Our target was a ferredoxin from Lactobacillales, with this sequence: MTLYAKVQQDACIACGLCQLAAPSLFSYDVNGIASYAPDHNTGSQPVADVAQVAFKLAYTRCPTHAIKRSNQPFPAPTPPRRPEL

We began with this 92-residue minibinder: GLSAREIRRLLRKHAELQLRILRADARGLPPGVSAREMRRDLREMRAAGLSPATNEIRNAQLRFPPSLSDEEKEREAMREVDRVADRAIAQQ

Modelled complex:
Amino acid sequence: MTLYAKVQQDACIACGLCQLAAPSLFSYDVNGIASYAPDHNTGSQPVADVAQVAFKLAYTRCPTHAIKRSNQPFPAPTPPRRPEL
Amino acid sequence: GLSAREIRRLLRKHAELQLRILRADARGLPPGVSAREMRRDLREMRAAGLSPATNEIRNAQLRFPPSLSDEEKEREAMREVDRVADRAIAQQ
């Protein structure tokens, strides 16, 4: 079973719980906002088989459900639209 | 900018809510913790160039001896928050 992960960062409340649950899978910026570390939060790399139990714990416990999962890679971000100068 | 008192209040408020989440044994948000309020406070901090003490508190939590009471853990975590606040105030 292939599983992809990404943090929806605008839902993250900077609580740090996911690193306690899955120490190797999440990193945090200076503002305490989580990223899925192995793929720099792009959702493009499968969750390794050895990491899936820890990922599920972090996923289930996230208080705002900011950690997302999918059977397919997450789409690449759309570049920000630049307003006319 | 924010006053020294406002900086300390915002940092301590977020840290108190963070500690409730870290201590909760239940999935989801514990009673009395609002995600909307926490996100609003984070936006206010970012607009003021202020970072929450999330990483400092998480690191302190990892160092606590198992025998510390919740009250002792909160005091130690708030000491970390005050150090973060002092640094942020000094950078004003």

The site centred on a target loop running from C12 to G16. Around it lay the target's helical L17, Q19 and L20, a stretch from V30 to I33, and a patch near P63. The binder met this surface with three helices and a loop, its Q18 hydrogen bonding to the backbone of target C15 and its L42 resting against target I13 and A14.

All structures and effects here came from computational prediction, with nothing measured. Each variant was built on, and compared with, the best design so far, which we'll call the reference.

## Variant 1

We start with N59->D/D86->A, for which predicted affinity increased. Neither original residue had a steady hold on the target. The new D59, in helix 3, just grazed target Q19, and A86 stayed out of the interface. Elsewhere, binder R39 and N55 gained hydrogen bonds to the target backbone and R46 met target N31, while binder H14 lost its contacts. The benefit may therefore have been indirect. Both mutations were carried forward.

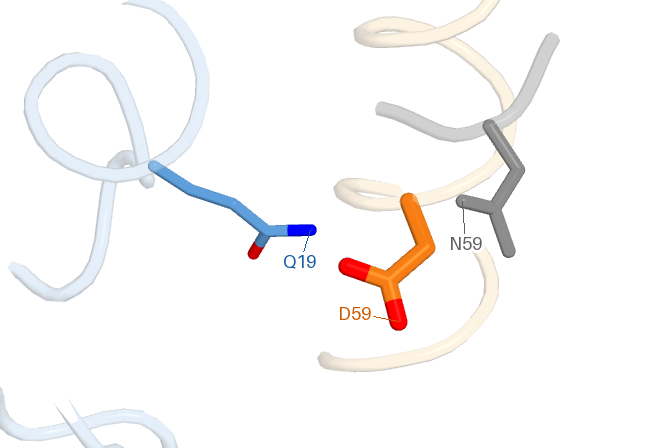
N59->D near target Q19, with the old binder laid onto the new pose; old side chains are gray, new ones orange and target residues blue. Dashes in these pictures mark polar contacts in a single prediction; the text counts only contacts that most of the models share.

## Variant 2

M45->F/T54->M/N55->L was predicted to bind better. Binder position 55 traded a hydrogen bond to the backbone of target V30 for leucine packing against target N31 and G32. Glycine leaves its backbone exposed, so a nonpolar side chain could plausibly lie close there. Binder M54 only brushed target N31, and F45 had no lasting contact. We can't divide the credit, and all three entered the reference.

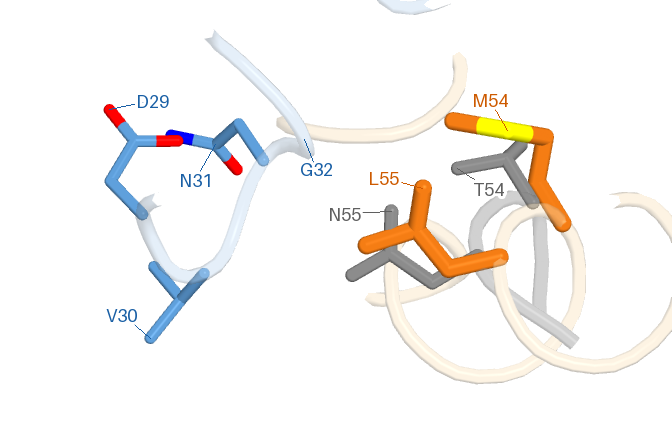
N55->L and T54->M beside target D29, V30, N31 and G32.

## Variant 3

With L42->I/R58->I, predicted affinity decreased sharply. Binder R58 had hydrogen bonded to the backbone of target A14 and lain along C15 and G16. Isoleucine, short and without a side-chain donor, touched target L17 instead. Meanwhile, binder I42 kept target A14 but lost I13. Both mutations thus took contacts from the central loop, and either could have been costly. The reference stood.

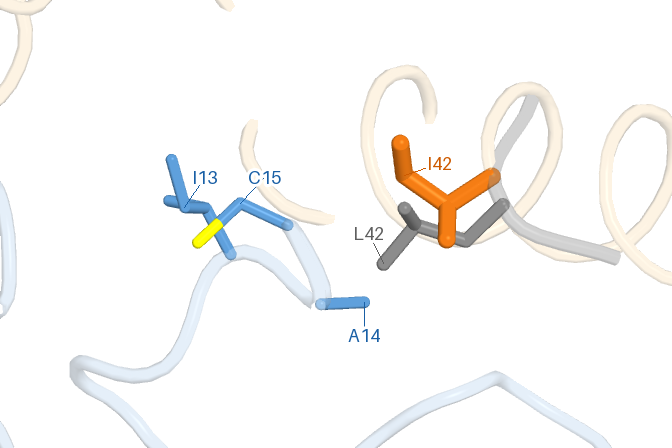
L42->I with target I13, A14 and C15, the old binder superimposed on the new pose.

## Variant 4

A24->M/G28->D was predicted to be neutral. In the binder's loop, D28 formed a hydrogen bond to target H65, which glycine had only skimmed, and M24 found no partner. Binder R39, however, lost its bonds to the backbone of target Q9 and C12. Perhaps these changes cancelled out. Neither mutation was kept.

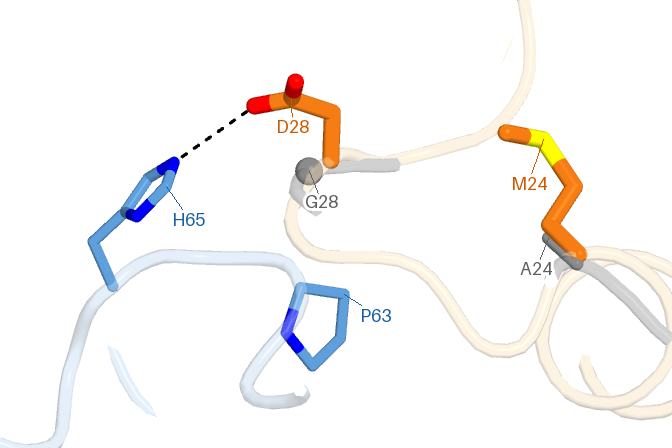
G28->D and A24->M, shown with target P63 and H65.

## Variant 5

Next came L22->F/L42->V/L62->I, a large predicted loss. Binder F22 spread over target C15, G16 and L17, and position 62 moved from target G16 to Q19. But the shorter V42 hardly reached target I13 and A14, and binder R39 let go of target Q9 and D10. Extra aromatic contact apparently could not offset those losses, and the variant was dropped.

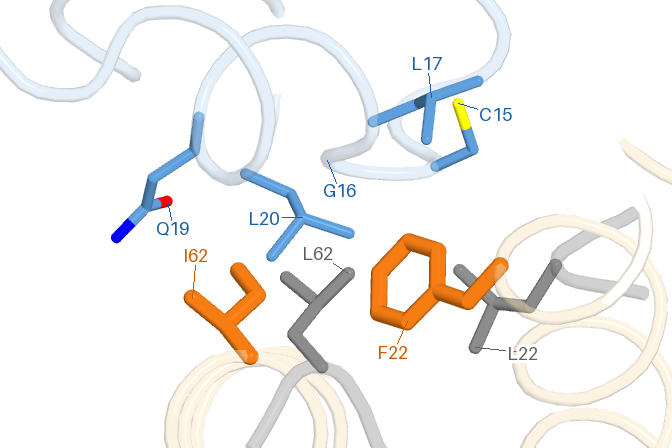
L62->I and L22->F among target C15, G16, L17, Q19 and L20.

## Variant 6

R27->Y/R39->Q/L42->P was expected to reduce affinity greatly. Glutamine made none of binder R39's hydrogen bonds to the target backbone, Y27 lost the contact with target T60, and P42 touched only target I13. Proline also lacks a backbone amide hydrogen, so it may have distorted helix 2. The whole pose shifted, binder L29 came away from target P63 and T64, and nothing was carried forward.

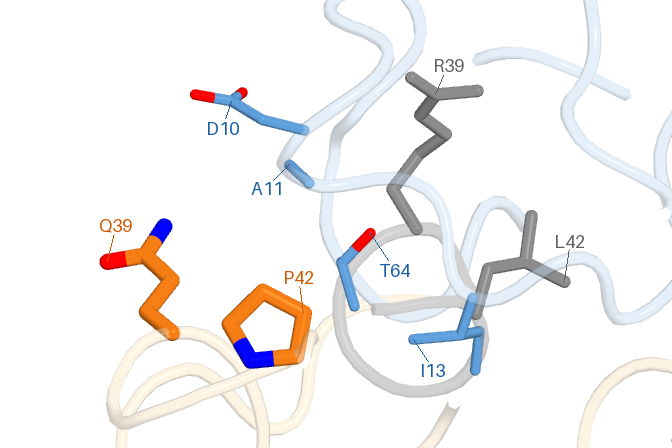
R39->Q and L42->P with target D10, A11, I13 and T64, the old binder overlaid on the new pose.

## Variant 7

Q18->G/S51->D/L55->A was predicted to be strongly deleterious and was discarded. The binder could no longer be placed reliably, so we can reason only from what was replaced. Its Q18 had bonded to the backbone of target C15, S51 to target N31, and L55 had covered target N31 and G32. Disturbing two parts of the site together was probably too much, and glycine may also have loosened helix 1.

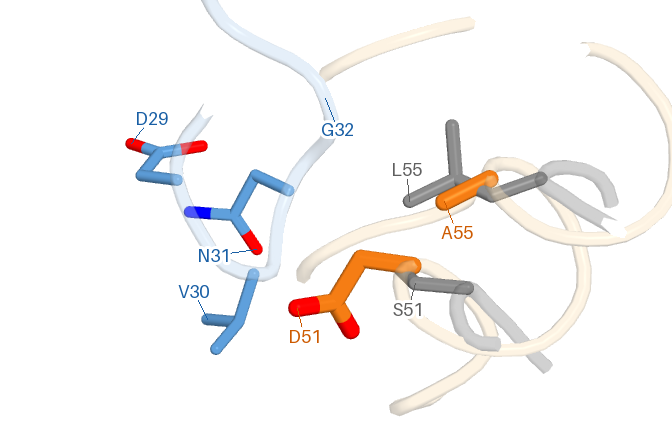
L55->A and S51->D alongside target D29 through G32.

## Variant 8

D25->E/L29->Q/L42->M was predicted to bind far worse. Binder E25 preserved a salt bridge with target R61, and M42 still lay on target I13 and A14. However, Q29 lost leucine's packing on target P63 and T64, along with a backbone hydrogen bond to P63. Notice that binder R39, though unmutated, again lost its bonds to the target backbone. Either loss could have contributed, and the reference was unchanged.

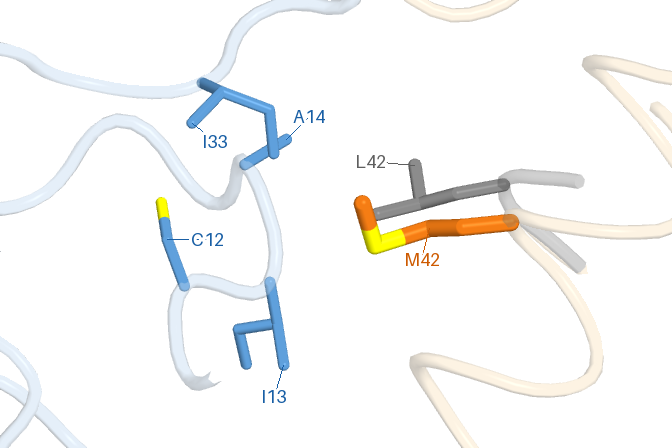
L42->M amid target C12, I13, A14 and I33.

## Variant 9

For D25->L/R27->K/R58->M, the predicted loss was large, and no trustworthy pose emerged. Leucine could not reproduce binder D25's salt bridge with target R61, nor methionine the hydrogen bond from binder R58 to target A14. Those changes looked harsher than lysine at position 27, which had touched target T60, but none was tested alone. All were left behind.

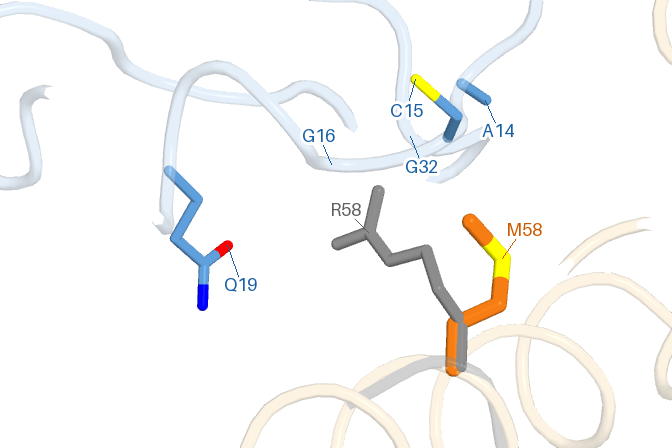
R58->M with target A14, C15, G16, Q19 and G32, the variant laid onto the earlier design's pose.

## Variant 10

Predicted affinity decreased steeply with L29->M/L42->R/D59->S, which was not retained. The modelled complex was too uncertain to give new contacts. Binder L42 had sat against nonpolar target I13 and A14, probably a poor home for a long, charged arginine. Still, binder L29's hold on target P63 and D59's light touch on target Q19 were also at stake.

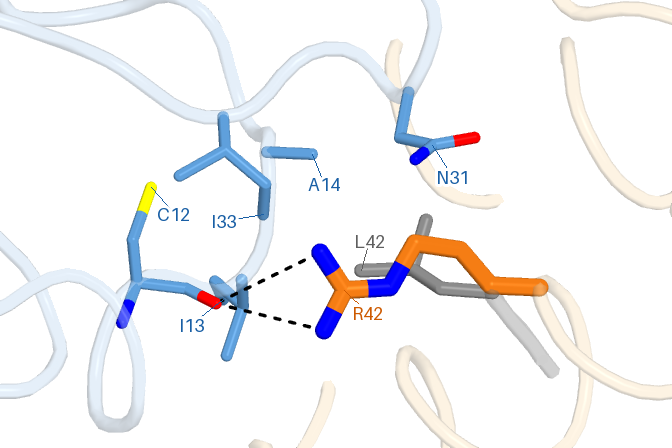
L42->R with target C12, I13, A14, N31 and I33.

## Variant 11

L29->W/L42->I left predicted affinity about the same, so the reference stayed. Binder W29 rested on target P63 without the earlier backbone bond, and I42 reached both target I13 and A14. Now recall variant 3, which shared L42->I. Since isoleucine was tolerated here, R58->I became the likelier cause of that loss.

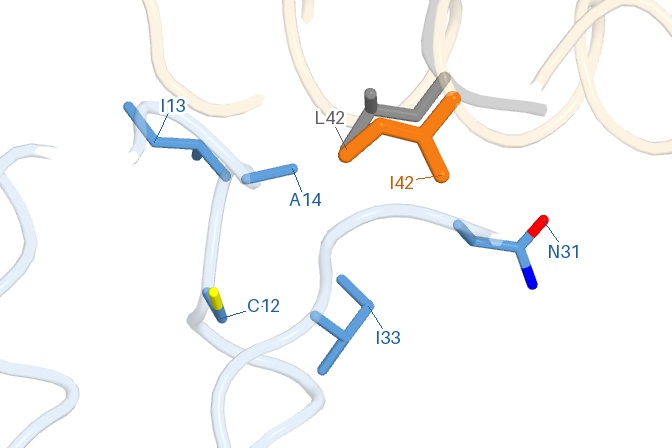
L42->I shown among target C12, I13, A14, N31 and I33.

## Variant 12

L22->W/A35->V/R39->Y was expected to reduce affinity. Binder W22 added a hydrogen bond to the backbone of target C15 and packed more broadly, while V35 made no steady contact. Y39 bonded to the backbone of target A11, giving up arginine's bonds to target Q9 and C12, and binder L29 and L55 also lost contacts. The aromatic rings seemingly did not repay what was lost, and the variant was set aside.

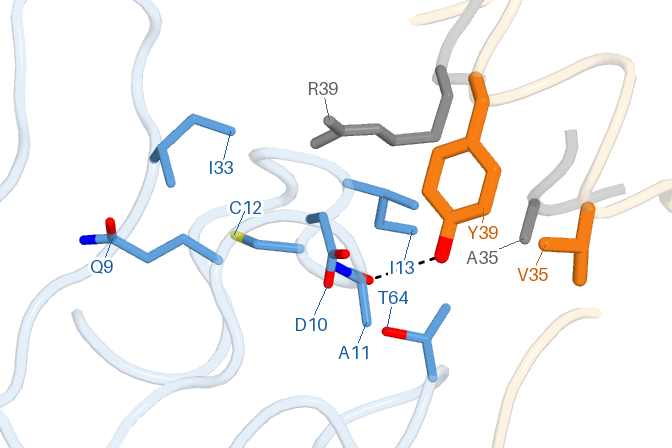
R39->Y and A35->V with target Q9 through I13, I33 and T64.

## Variant 13

R46->D/M54->I/R58->M was predicted to be highly deleterious, leaving no dependable pose and nothing to keep. Binder R46 had leaned on target N31, which M54 scarcely reached. As in variants 3 and 9, replacing binder R58 removed a donor to the target backbone. That recurrence pointed toward R58, although other mutations always came along.

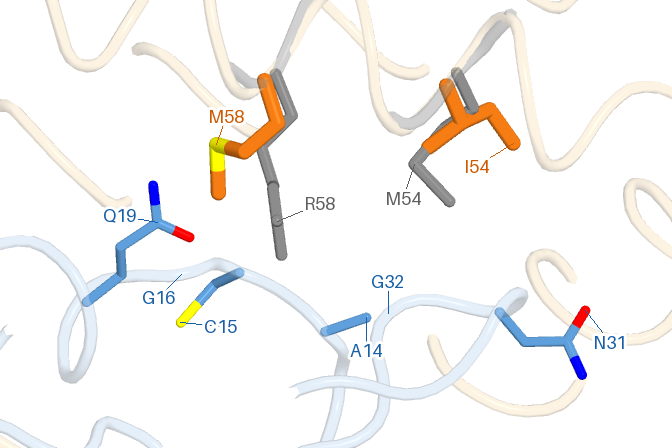
R58->M and M54->I near target A14 through G16, N31 and G32, the variant placed on the earlier design's pose.

## Variant 14

Q18->A/L55->E/E80->I gave a large predicted loss and was rejected. Alanine removed binder Q18's hydrogen bond and packing at target C15. E55 left target N31 and G32 and only skirted V30 and D29, whose negative charge may have repelled it. Binder position 80 stayed clear of the target. As with variant 7, positions 18 and 55 changed together, so their effects could not be separated.

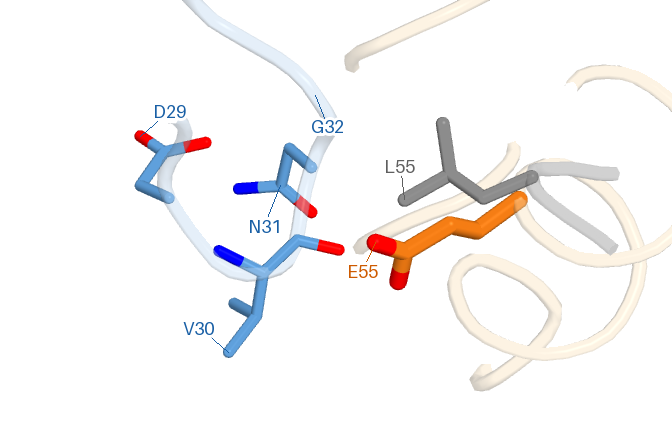
L55->E next to target D29, V30, N31 and G32.

## Variant 15

R20->Q/I21->L/R46->D was expected to enhance affinity. Binder I21 had made only glancing contacts, whereas L21 settled on target P63 and formed a backbone hydrogen bond with target R61. Leucine branches farther from the backbone, which may have suited that spot, although binder L29 gave up P63. Q20 had no steady target contact, and D46 still met target N31, suggesting that R46->D alone had not caused the loss in variant 13. This became the reference.

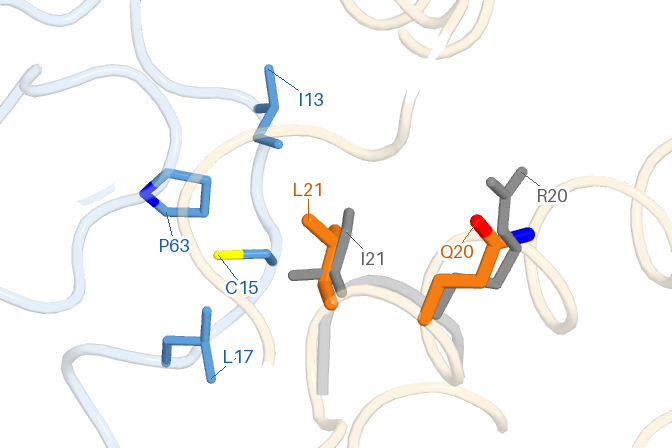
I21->L and R20->Q with target I13, C15, L17 and P63.

## Variant 16

R39->S/L42->M was predicted to bind much worse and was not adopted. Binder R39 had hydrogen bonded to the backbone of target Q9, D10 and C12, while the small serine hardly reached D10. Binder D46 also lost target N31. Because M42 kept target I13 and A14, the missing arginine was the simpler explanation, though methionine had also featured in the loss in variant 8.

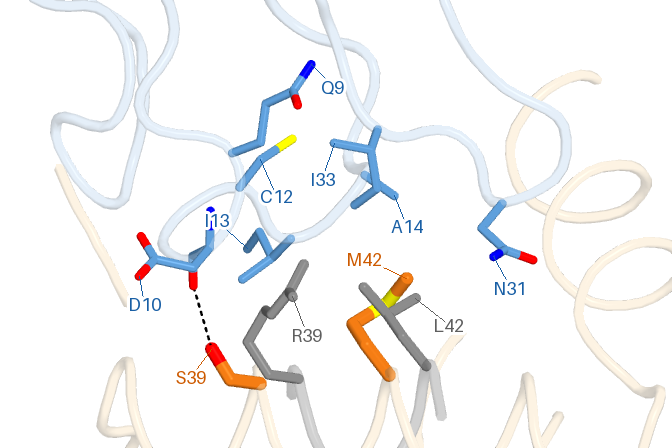
L42->M and R39->S with target Q9, D10, C12, I13 and A14.

## Variant 17

With L29->Y/M54->S/D59->S, predicted affinity decreased greatly, and the reference held. No reliable binding arrangement was found. Binder L29 had rested on target T64, while M54 and D59 had merely brushed target N31 and Q19, respectively. Such modest contacts did not explain so large an effect.

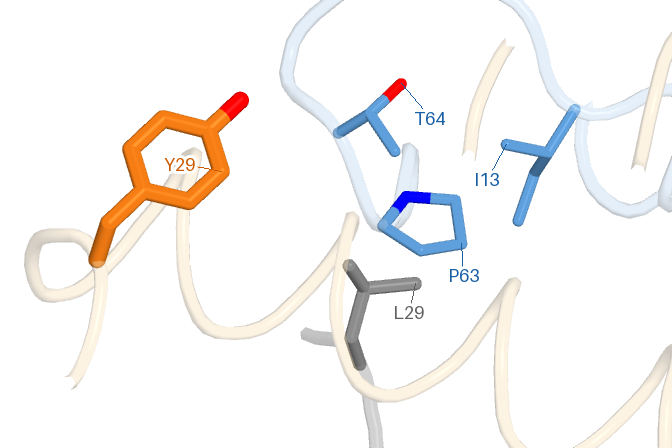
L29->Y with target I13, P63 and T64, the variant superimposed on the earlier design's pose.

## The design and its lessons

The best design overall was variant 15, carrying R20->Q/I21->L/M45->F/R46->D/T54->M/N55->L/N59->D/D86->A. It was predicted to bind far better than the starting design, with a confidently modelled interface.

Its sequence was: GLSAREIRRLLRKHAELQLQLLRADARGLPPGVSAREMRRDLREFDAAGLSPAMLEIRDAQLRFPPSLSDEEKEREAMREVDRVAARAIAQQ

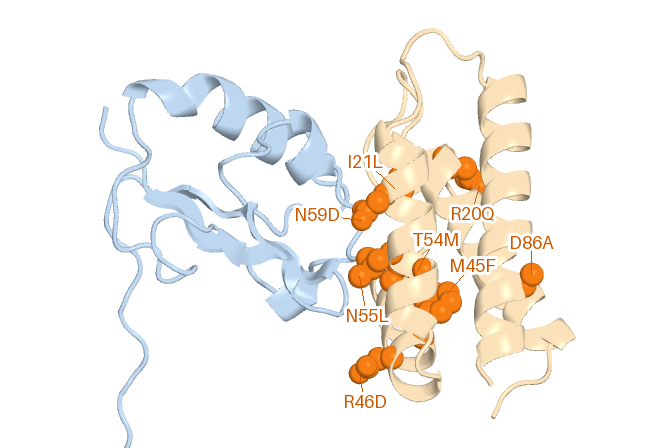
The whole final complex, with the target pale blue, the binder pale orange and the side chains that differ from the start as orange spheres.

So what did this target want? Above all, the predictions favored long polar side chains that could hydrogen bond to its backbone: binder Q18 to target C15, binder R39 to target Q9, D10 and C12, and binder R58 to target A14. Every variant that replaced one of these was predicted to bind worse, though none changed it in isolation.

Around those bonds, the predictions favored medium-sized nonpolar side chains. Binder M38 and L42 covered target I13, with L42 also on A14, and isoleucine was tolerated at 42 in one setting. Binder L21 lay on target P63, L22 on target L17, L29 on target T64, and L62 on target G16 and L20. Binder L55 covered target N31 and G32, supported by a hydrogen bond from binder S51 to N31.

The predictions disfavored combinations that replaced the binder's backbone-bonding residues with shorter, nonpolar or aromatic ones, put valine, proline, methionine or arginine at 42, or made 55 tiny or acidic. They also argued for caution at lightly engaged positions such as 54 and 59, and for checking that any new contact leaves the hydrogen bonds to the target backbone intact.